Interviewer: The target is a capsular polysaccharide biosynthesis protein from Alphaproteobacteria, possibly just one domain: MGEPYFLFPLQLDSDAQIRLHSPFAGIAHAIRLVVSSFAAHAPAGTRLVLKEHPLDNGVRDWRQITTDMAALFGVEDRVDYLAWGDIQAVTRGSQGVVTINSTSGTFALAAGVPVVVLGHAVYDIPELTYQGGLDGFWSAPMPPDPETFAAFRRVLVERCLIPGGFFSEDALDSVVHHAIVRLEGRNIKAD

The starting design is an 88-residue minibinder: MREENLKRLAEKVEKLAEKTGDEKLIKQARRVRKLGASSSVILPYVYLAERIAEGKYEESYKEEALEILEEIKEEIGPEEFADYSVLN

Folding the sequences together gives this model.
């Protein structure tokens, strides 16, 4: 339907980024938190769409877990689970994306779609992602600044794709930090 | 059996929620019950038991909720339980 919706694209439950760089023990905990927050804080008339990872192995029934939590919180008629579909099209059509720390969050940023990060991600910086927390995101999502995203992307290409060094999370964090300092230096009112 | 044990534990949580008299918990428990019981739906019952254990209810209800949570942990294992539980 044409109702406004938010997107939560699921990461693989085995993704080490979740265990290393977020407060979640796994995807079920994140689903519980996202659905609970949506039920309590999202404007009436909005929907929540969870999108299954294309490489999901089916061992855990994320659709059933999603359905169960939506029923628990009384929002089963507003929550959808998608096993199929073009993630880029679903992202572009959304009001905003909730992610733990998926690299797919950069697709949302590139499309100018608001993003909130629940864990730690290298792109989770002011002017790119929503900084106000999940509960506030539903009513006041803010899109990324296009110039900041262009600068972030340029820094990643220049610093993280150089052979021999820039594929670790620690290296990316350093590059992102330096990019922020440079952008803030350009935007400082007083010298 | 694991499935039968989890169903029994879920029913204990439902009954405990009703004993609290907390309309929000009772309504939540009834929503989940309408979906039908299976071993894959224990997560909402972990949630409910945690609410009872942390809430302002009789101490005996808290003690019962914590016992149920421990039994669920034994049935599904500590790794899966850690994914479901927010109590430390």
């Amino acid at each position: 339907m044409g109702e406004p919706y938010f997107l939560f694209p699921l990461q693989l439950d085995s993704d080490a980024q979740i265990r290393l760089h977020s407060p979640f023990a796994g995807i079920a905990h994140a689903i519980r938190l996202v659905v609970s927050s949506f039920a309590a804080h999202a404007p009436a008339g909005t929907r929540l769409v969870l999108k299954e990872h294309p490489l999901d192995n089916g061992v855990r029934d994320w659709r059933q877990i999603t359905t169960d939590m939506a029923a628990l919180f009384g929002v089963e008629d507003r929550v959808d689970y998608l096993a199929w579909g073009d993630i880029q099209a679903v992202t572009r059509g959304s009001q905003g994306v909730v992610t733990i720390n998926s690299t797919s969050g950069t697709f949302a940023l590139a499309a100018g779609v608001p993003v909130v990060v629940l864990g730690h991600a290298v792109y989770d910086i002011p002017e790119l992602t929503y900084q106000g927390g999940l509960d506030g995101f539903w009513s006041a999502p803010m899109p990324p600044d296009p110039e900041t995203f262009a600068a972030f992307r340029r820094v990643l290409v220049e610093r993280c794709l150089i052979p021999g060094g820039f594929f670790s999370e620690d290296a990316l964090d350093s590059v992102v930090h330096h990019a922020i300092v440079r952008l803030e230096g350009r935007n400082i009112k007083a010298d | 059996m694991r499935e039968e044990n989890l169903k029994r534990l879920a029913e204990k949580v439902e009954k405990l929620a009703e004993k609290t008299g907390d309309e929000k918990l009772i309504k939540q428990a009834r929503r989940v019950r309408k979906l039908g019981a299976s071993s894959s739906v224990i997560l909402p019952y972990v949630y409910l038991a945690e609410r009872i254990a942390e809430g302002k209810y009789e101490e005996s209800y808290k003690e019962e909720a914590l016992e149920i949570l421990e039994e669920i942990k034994e049935e599904i294992g500590p790794e899966e339980f850690a994914d479901y539980s927010v109590l430390n």

Where do they meet?

Designer: Binder helices 2 and 3 cover a helical stretch of the target that includes D68, M69, A71 and L72. Binder helices 3 and 5 reach target R32, and helix 5 also meets G26, A28, H29 and R60. Every structure and outcome here is a computed prediction, with no experiment behind it. Each mutant is compared with the parent sequence, the best design so far.

Interviewer: How does binding shift, if at all, with L43I+V86F?

Designer: It has no clear predicted shift. Binder I43 keeps leucine's contact with target M69 and adds I65, while F86, like valine, rests against target H29 and R32. Both mutations preserve hydrophobic packing, and the parent sequence stays.

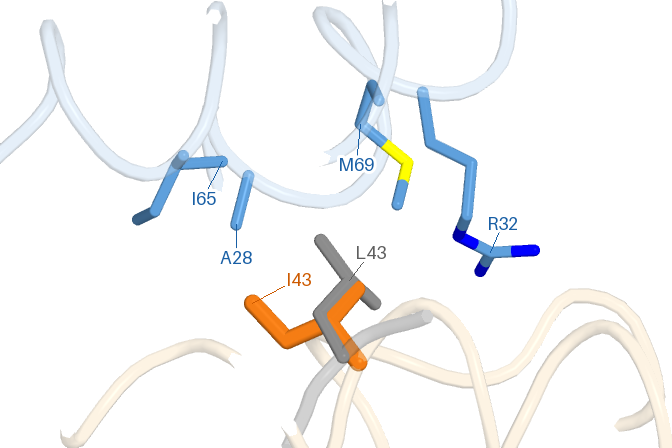
L43I beside target A28, R32, I65 and M69, with the old side chain gray, the new orange and target residues blue. In every panel, a dashed line is a polar contact in that particular model; the text goes by what most predictions agree on, which may be fewer bonds.

Interviewer: Does L43M make this a weaker binder?

Designer: Yes, far weaker in the prediction. Leucine packs against target M69, but the methionine mutant has no reliable placement, leaving no contacts to explain the drop.

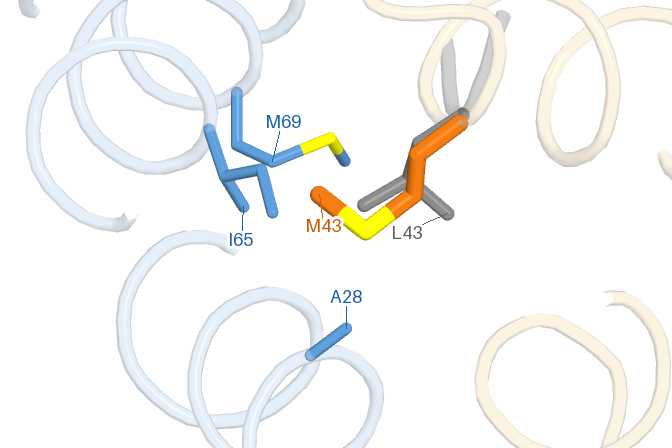
L43M overlaid on the parent's pose, near target A28, I65 and M69.

Interviewer: Is Q28L+D83T an upgrade?

Designer: No, a large predicted downgrade, with no trustworthy binding arrangement. Binder Q28 touches target L72. Binder D83 hydrogen-bonds to the backbone of target G26, A28 and H29 and forms a salt bridge with R60. Short, neutral threonine would struggle to replace that network, but either mutation could be responsible.

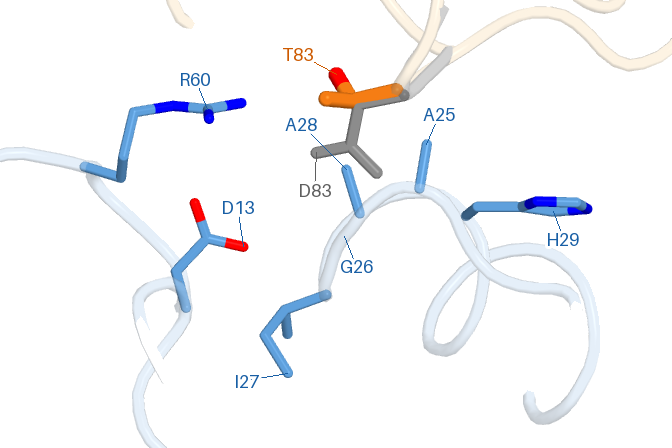
D83T overlaid on the parent's pose, near target G26, A28, H29 and R60.

Interviewer: Which way does binding move with L48Q?

Designer: Downward, as modelled. Both side chains reach target L72 from binder helix 3, but a polar amide is probably a poorer partner for that greasy surface.

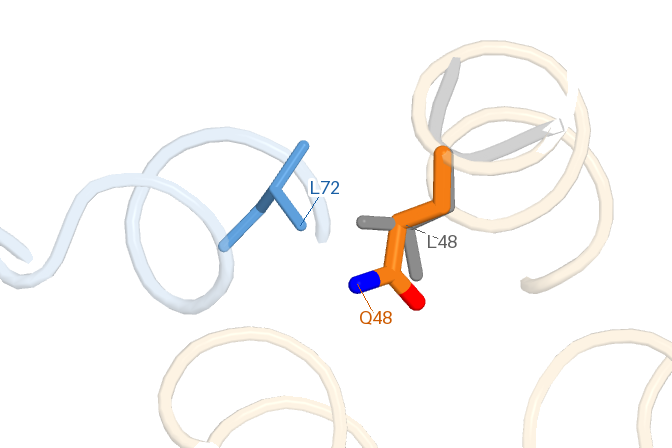
L48Q beside target L72.

Interviewer: Does V86E weaken binding?

Designer: No, predicted binding is about unchanged. This binder loop position gives up target H29 and gains a salt bridge with R32. Binder E50 loses its own bridge to that arginine, so the exchange may cancel out.

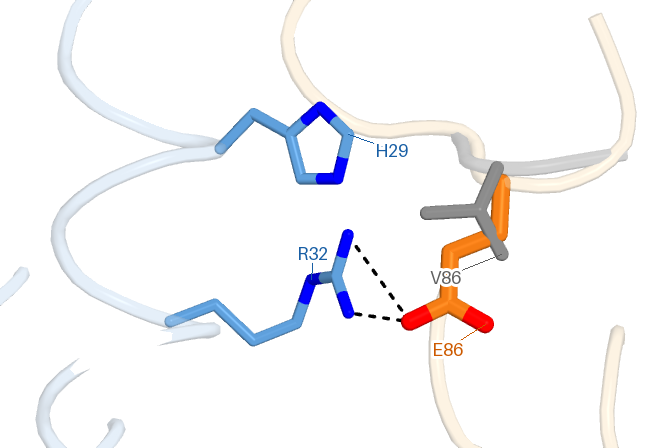
V86E beside target H29 and R32.

Interviewer: Would K27E+V86P be an upgrade?

Designer: Yes, a predicted upgrade, and it becomes the parent sequence. Binder position 27, in helix 2, has no stable target contact either way. P86 keeps target H29 and releases R32, while binder D83 gains target A25. Proline may stiffen the tail, but the two mutations' effects can't be separated.

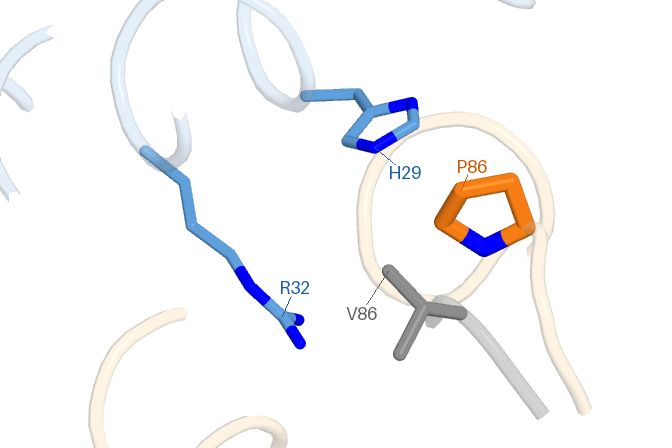
V86P beside target H29 and R32.

Interviewer: How does binding respond to R31K?

Designer: It is expected to fall. From binder helix 2, arginine lies against target A71 and G74 and hydrogen-bonds to the L72 backbone. Lysine only grazes A71, G74 and E76. The charge is the same, so arginine's reach and flat, hydrogen-bonding tip seem to matter.

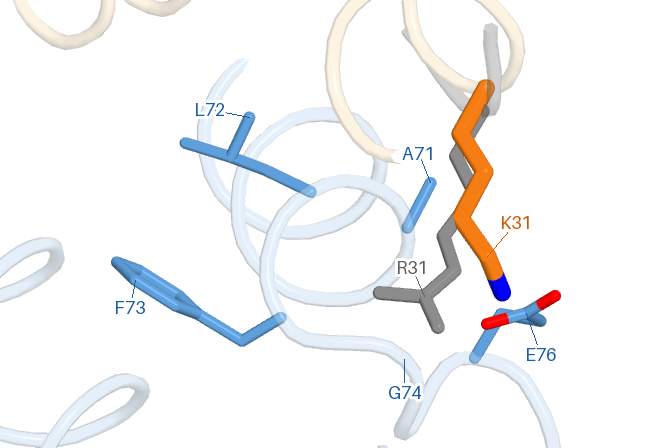
R31K beside target A71, L72, G74 and E76.

Interviewer: Is the V41R mutant a weaker binder?

Designer: No, it is predicted to be stronger, and is the new parent sequence. Valine, in the binder loop before helix 3, touches target Q64. Arginine instead packs against D68 and forms a salt bridge with it, while binder S40 gains a hydrogen bond to Q64. Pairing with that acid plausibly secures the loop.

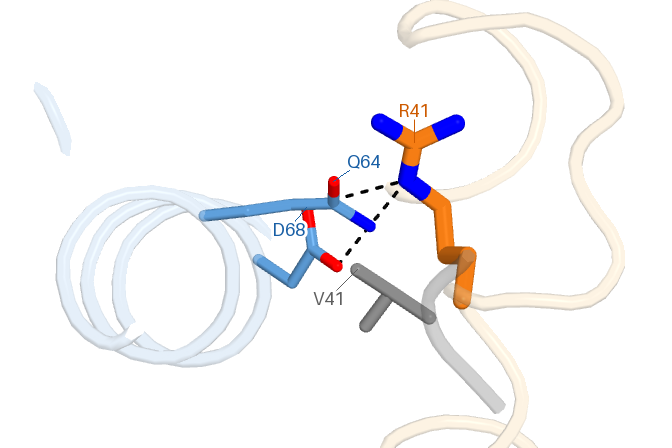
V41R beside target Q64 and D68.

Interviewer: Is Y47T an improvement?

Designer: No, a steep computed downgrade. Tyrosine on binder helix 3 spans target R32, L72 and F73. Threonine hydrogen-bonds to R32 but loses F73, and binder P44 and D83 lose contact with target L72 and A28, respectively. A small side chain apparently can't fill the ring's space.

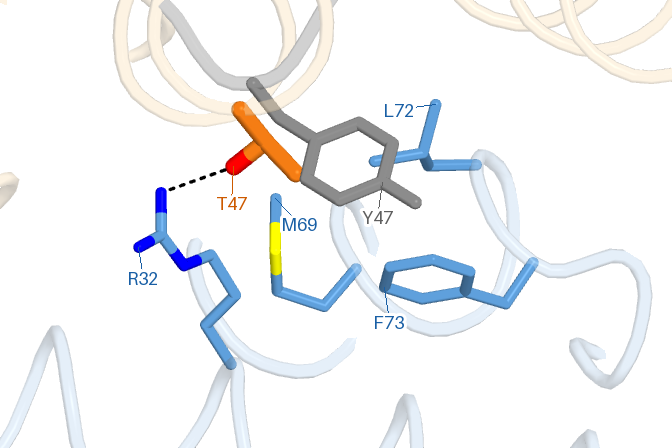
Y47T beside target R32, L72 and F73.

Interviewer: What shift comes with P44M?

Designer: A large downward one, by prediction. Methionine keeps proline's contacts with target D68 and L72 and adds M69. However, binder R31 slips off target A71 and G74, and binder V32 off L72. Extra bulk early in helix 3 may displace helix 2.

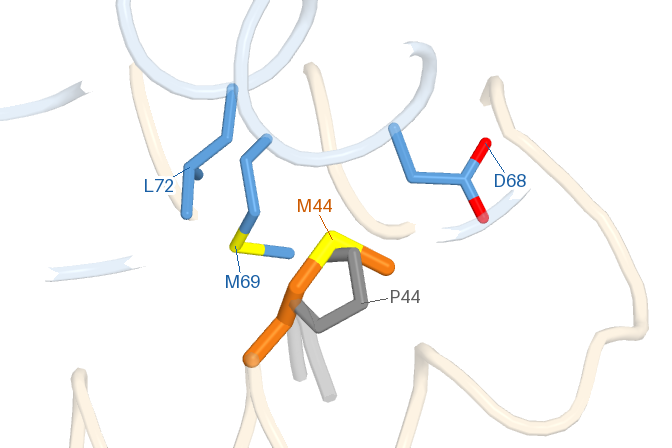
P44M beside target D68, M69 and L72.

Interviewer: Does R41N bind more weakly?

Designer: Yes, according to the prediction. Asparagine touches target I65 and hydrogen-bonds to D68, but the salt bridge goes, as does binder S40's bond to target Q64. A neutral amide seems an incomplete substitute for the charge pair.

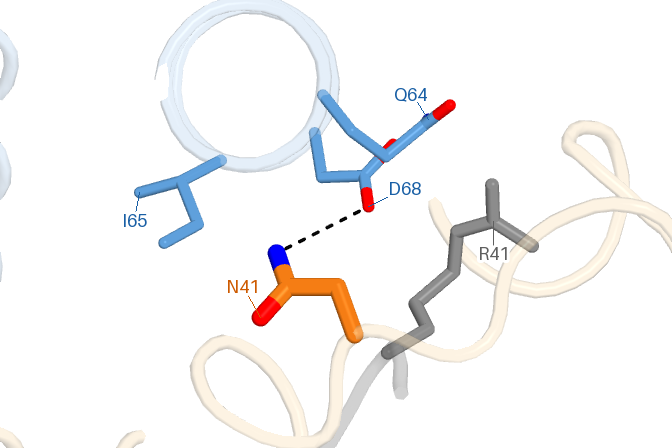
R41N beside target Q64, I65 and D68.

Interviewer: Does Y84N count as an upgrade?

Designer: No, more of a predicted sidegrade, so it isn't kept. Tyrosine on binder helix 5 packs against target A28 and hydrogen-bonds to R60 and, through its backbone, R32. Asparagine holds no lasting contact, and the binder repositions. The contacts don't explain why this costs so little.

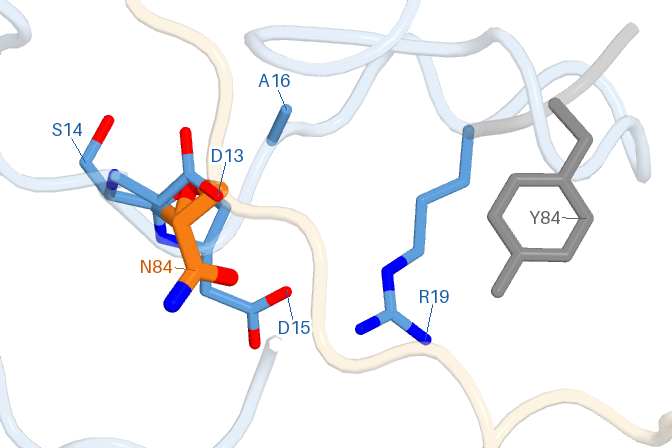
Y84N, with the old binder overlaid on the new pose, near target D13, D15 and R19.

Interviewer: How does binding shift with L43M in the current parent sequence?

Designer: It shifts upward in the prediction, and the mutation is carried forward. Methionine keeps target M69 and also reaches A28 and R32, as suits a long, flexible side chain. The same mutation fares far worse in the starting design, so its value appears to depend on K27E, V86P or V41R, though which is unclear.

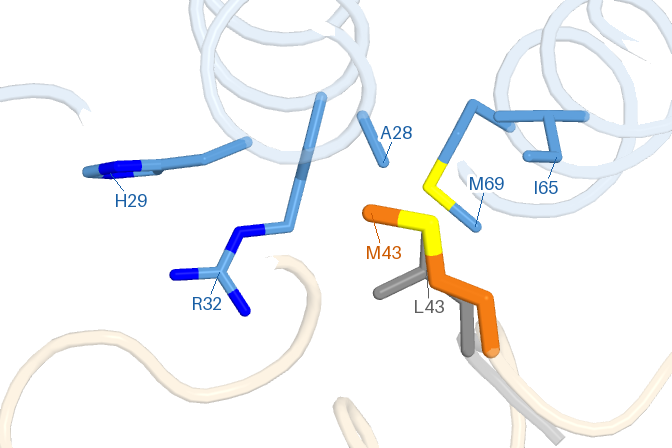
L43M beside target A28, R32 and M69.

Interviewer: Does R41Y make it weaker?

Designer: Yes, modelled binding is weaker. The uncharged ring only brushes target D68 and cannot replace the salt bridge. Binder S40 also loses target Q64.

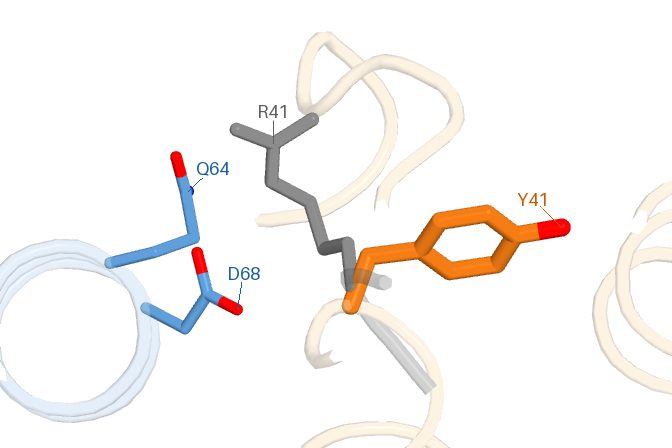
R41Y beside target Q64 and D68.

Interviewer: Is Q28N a step up?

Designer: No, a predicted step down. Both amides touch target L72 from binder helix 2, so the contacts offer no explanation. Asparagine is shorter and less favorable in helices, which might contribute.

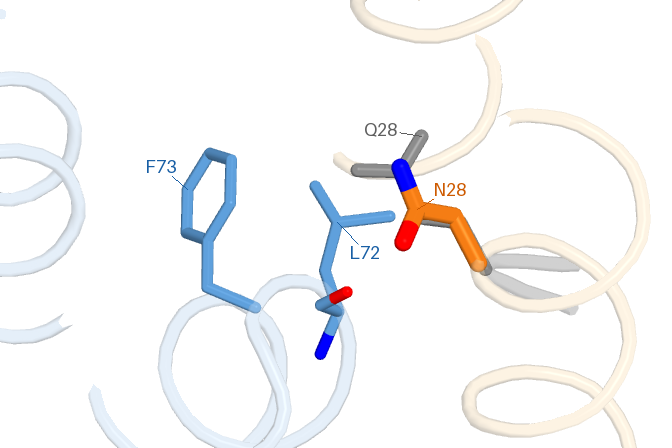
Q28N beside target L72 and F73.

Interviewer: Where does V32Y take binding?

Designer: Sharply downward, as computed. Tyrosine keeps valine's packing on target L72 and adds a hydrogen bond to its backbone. Yet binder R31, L35 and S40 lose target A71, D68 and Q64, respectively, suggesting that the ring crowds helix 2.

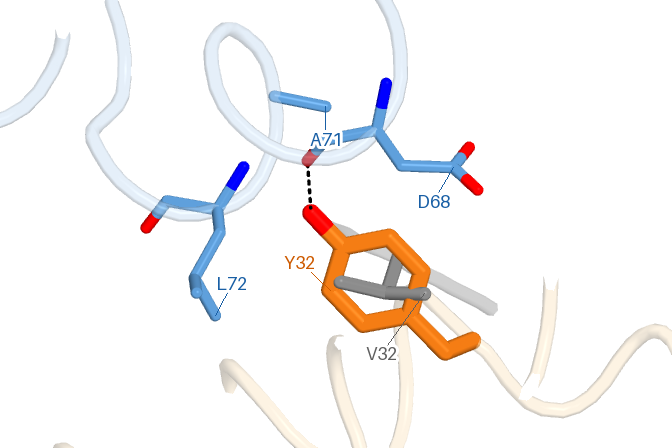
V32Y beside target D68, A71 and L72.

Interviewer: Is binding weaker with E80Y?

Designer: Yes, much weaker in the prediction. Glutamate on binder helix 5 lies against target R60, whereas tyrosine finds no consistent partner. The binder shifts, and its D83 loses a hydrogen bond to target A28. An acid probably suits that positive neighbor better.

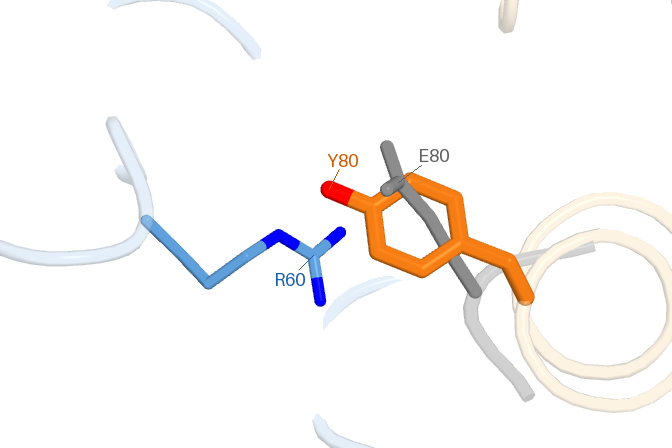
E80Y beside target R60.

Interviewer: Is R41K an upgrade?

Designer: No, a major predicted downgrade. Lysine keeps the charge but scarcely meets target D68, so the salt bridge disappears, along with binder S40's bond to target Q64. Arginine's length and forked tip appear to be what fit here.

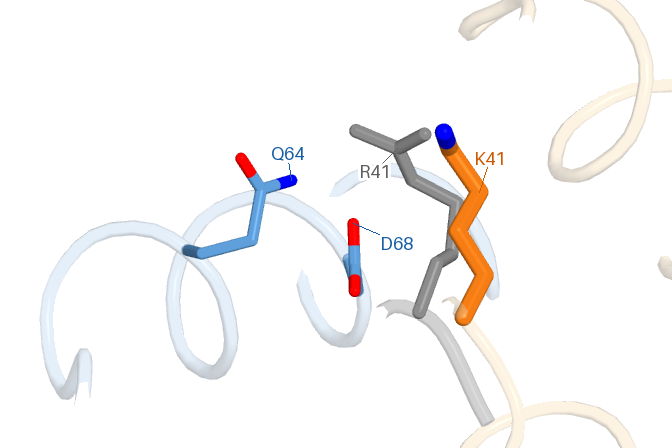
R41K beside target Q64 and D68.

Interviewer: Which design is best overall?

Designer: The one carrying K27E+V41R+L43M+V86P, predicted to bind far better than the start, with a confidently modelled interface: MREENLKRLAEKVEKLAEKTGDEKLIEQARRVRKLGASSSRIMPYVYLAERIAEGKYEESYKEEALEILEEIKEEIGPEEFADYSPLN

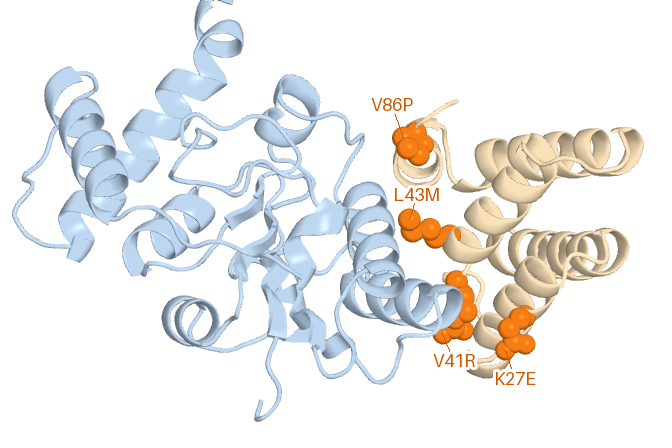
The final complex, with the target pale blue, the binder pale orange and side chains that differ from the start as orange spheres.

Interviewer: What does this target want from a binder?

Designer: The predictions favor close packing around target L72: compact V32 and P44, hydrophobic L48, aromatic Y47, and glutamine over asparagine at binder position 28. They favor arginine at binder positions 31 and 41, meeting the target's L72 backbone and D68. Methionine at 43 links target A28, R32 and M69, but helps only alongside the other retained mutations.

Near target R60, they favor keeping binder E80 and probably D83, whose role is never isolated. Binder positions 84 and 86 look more tolerant, and P86 gains only in company with E27. They disfavor bulk at 32 or 44, a small residue at 47, a polar one at 48, and lysine in place of either arginine.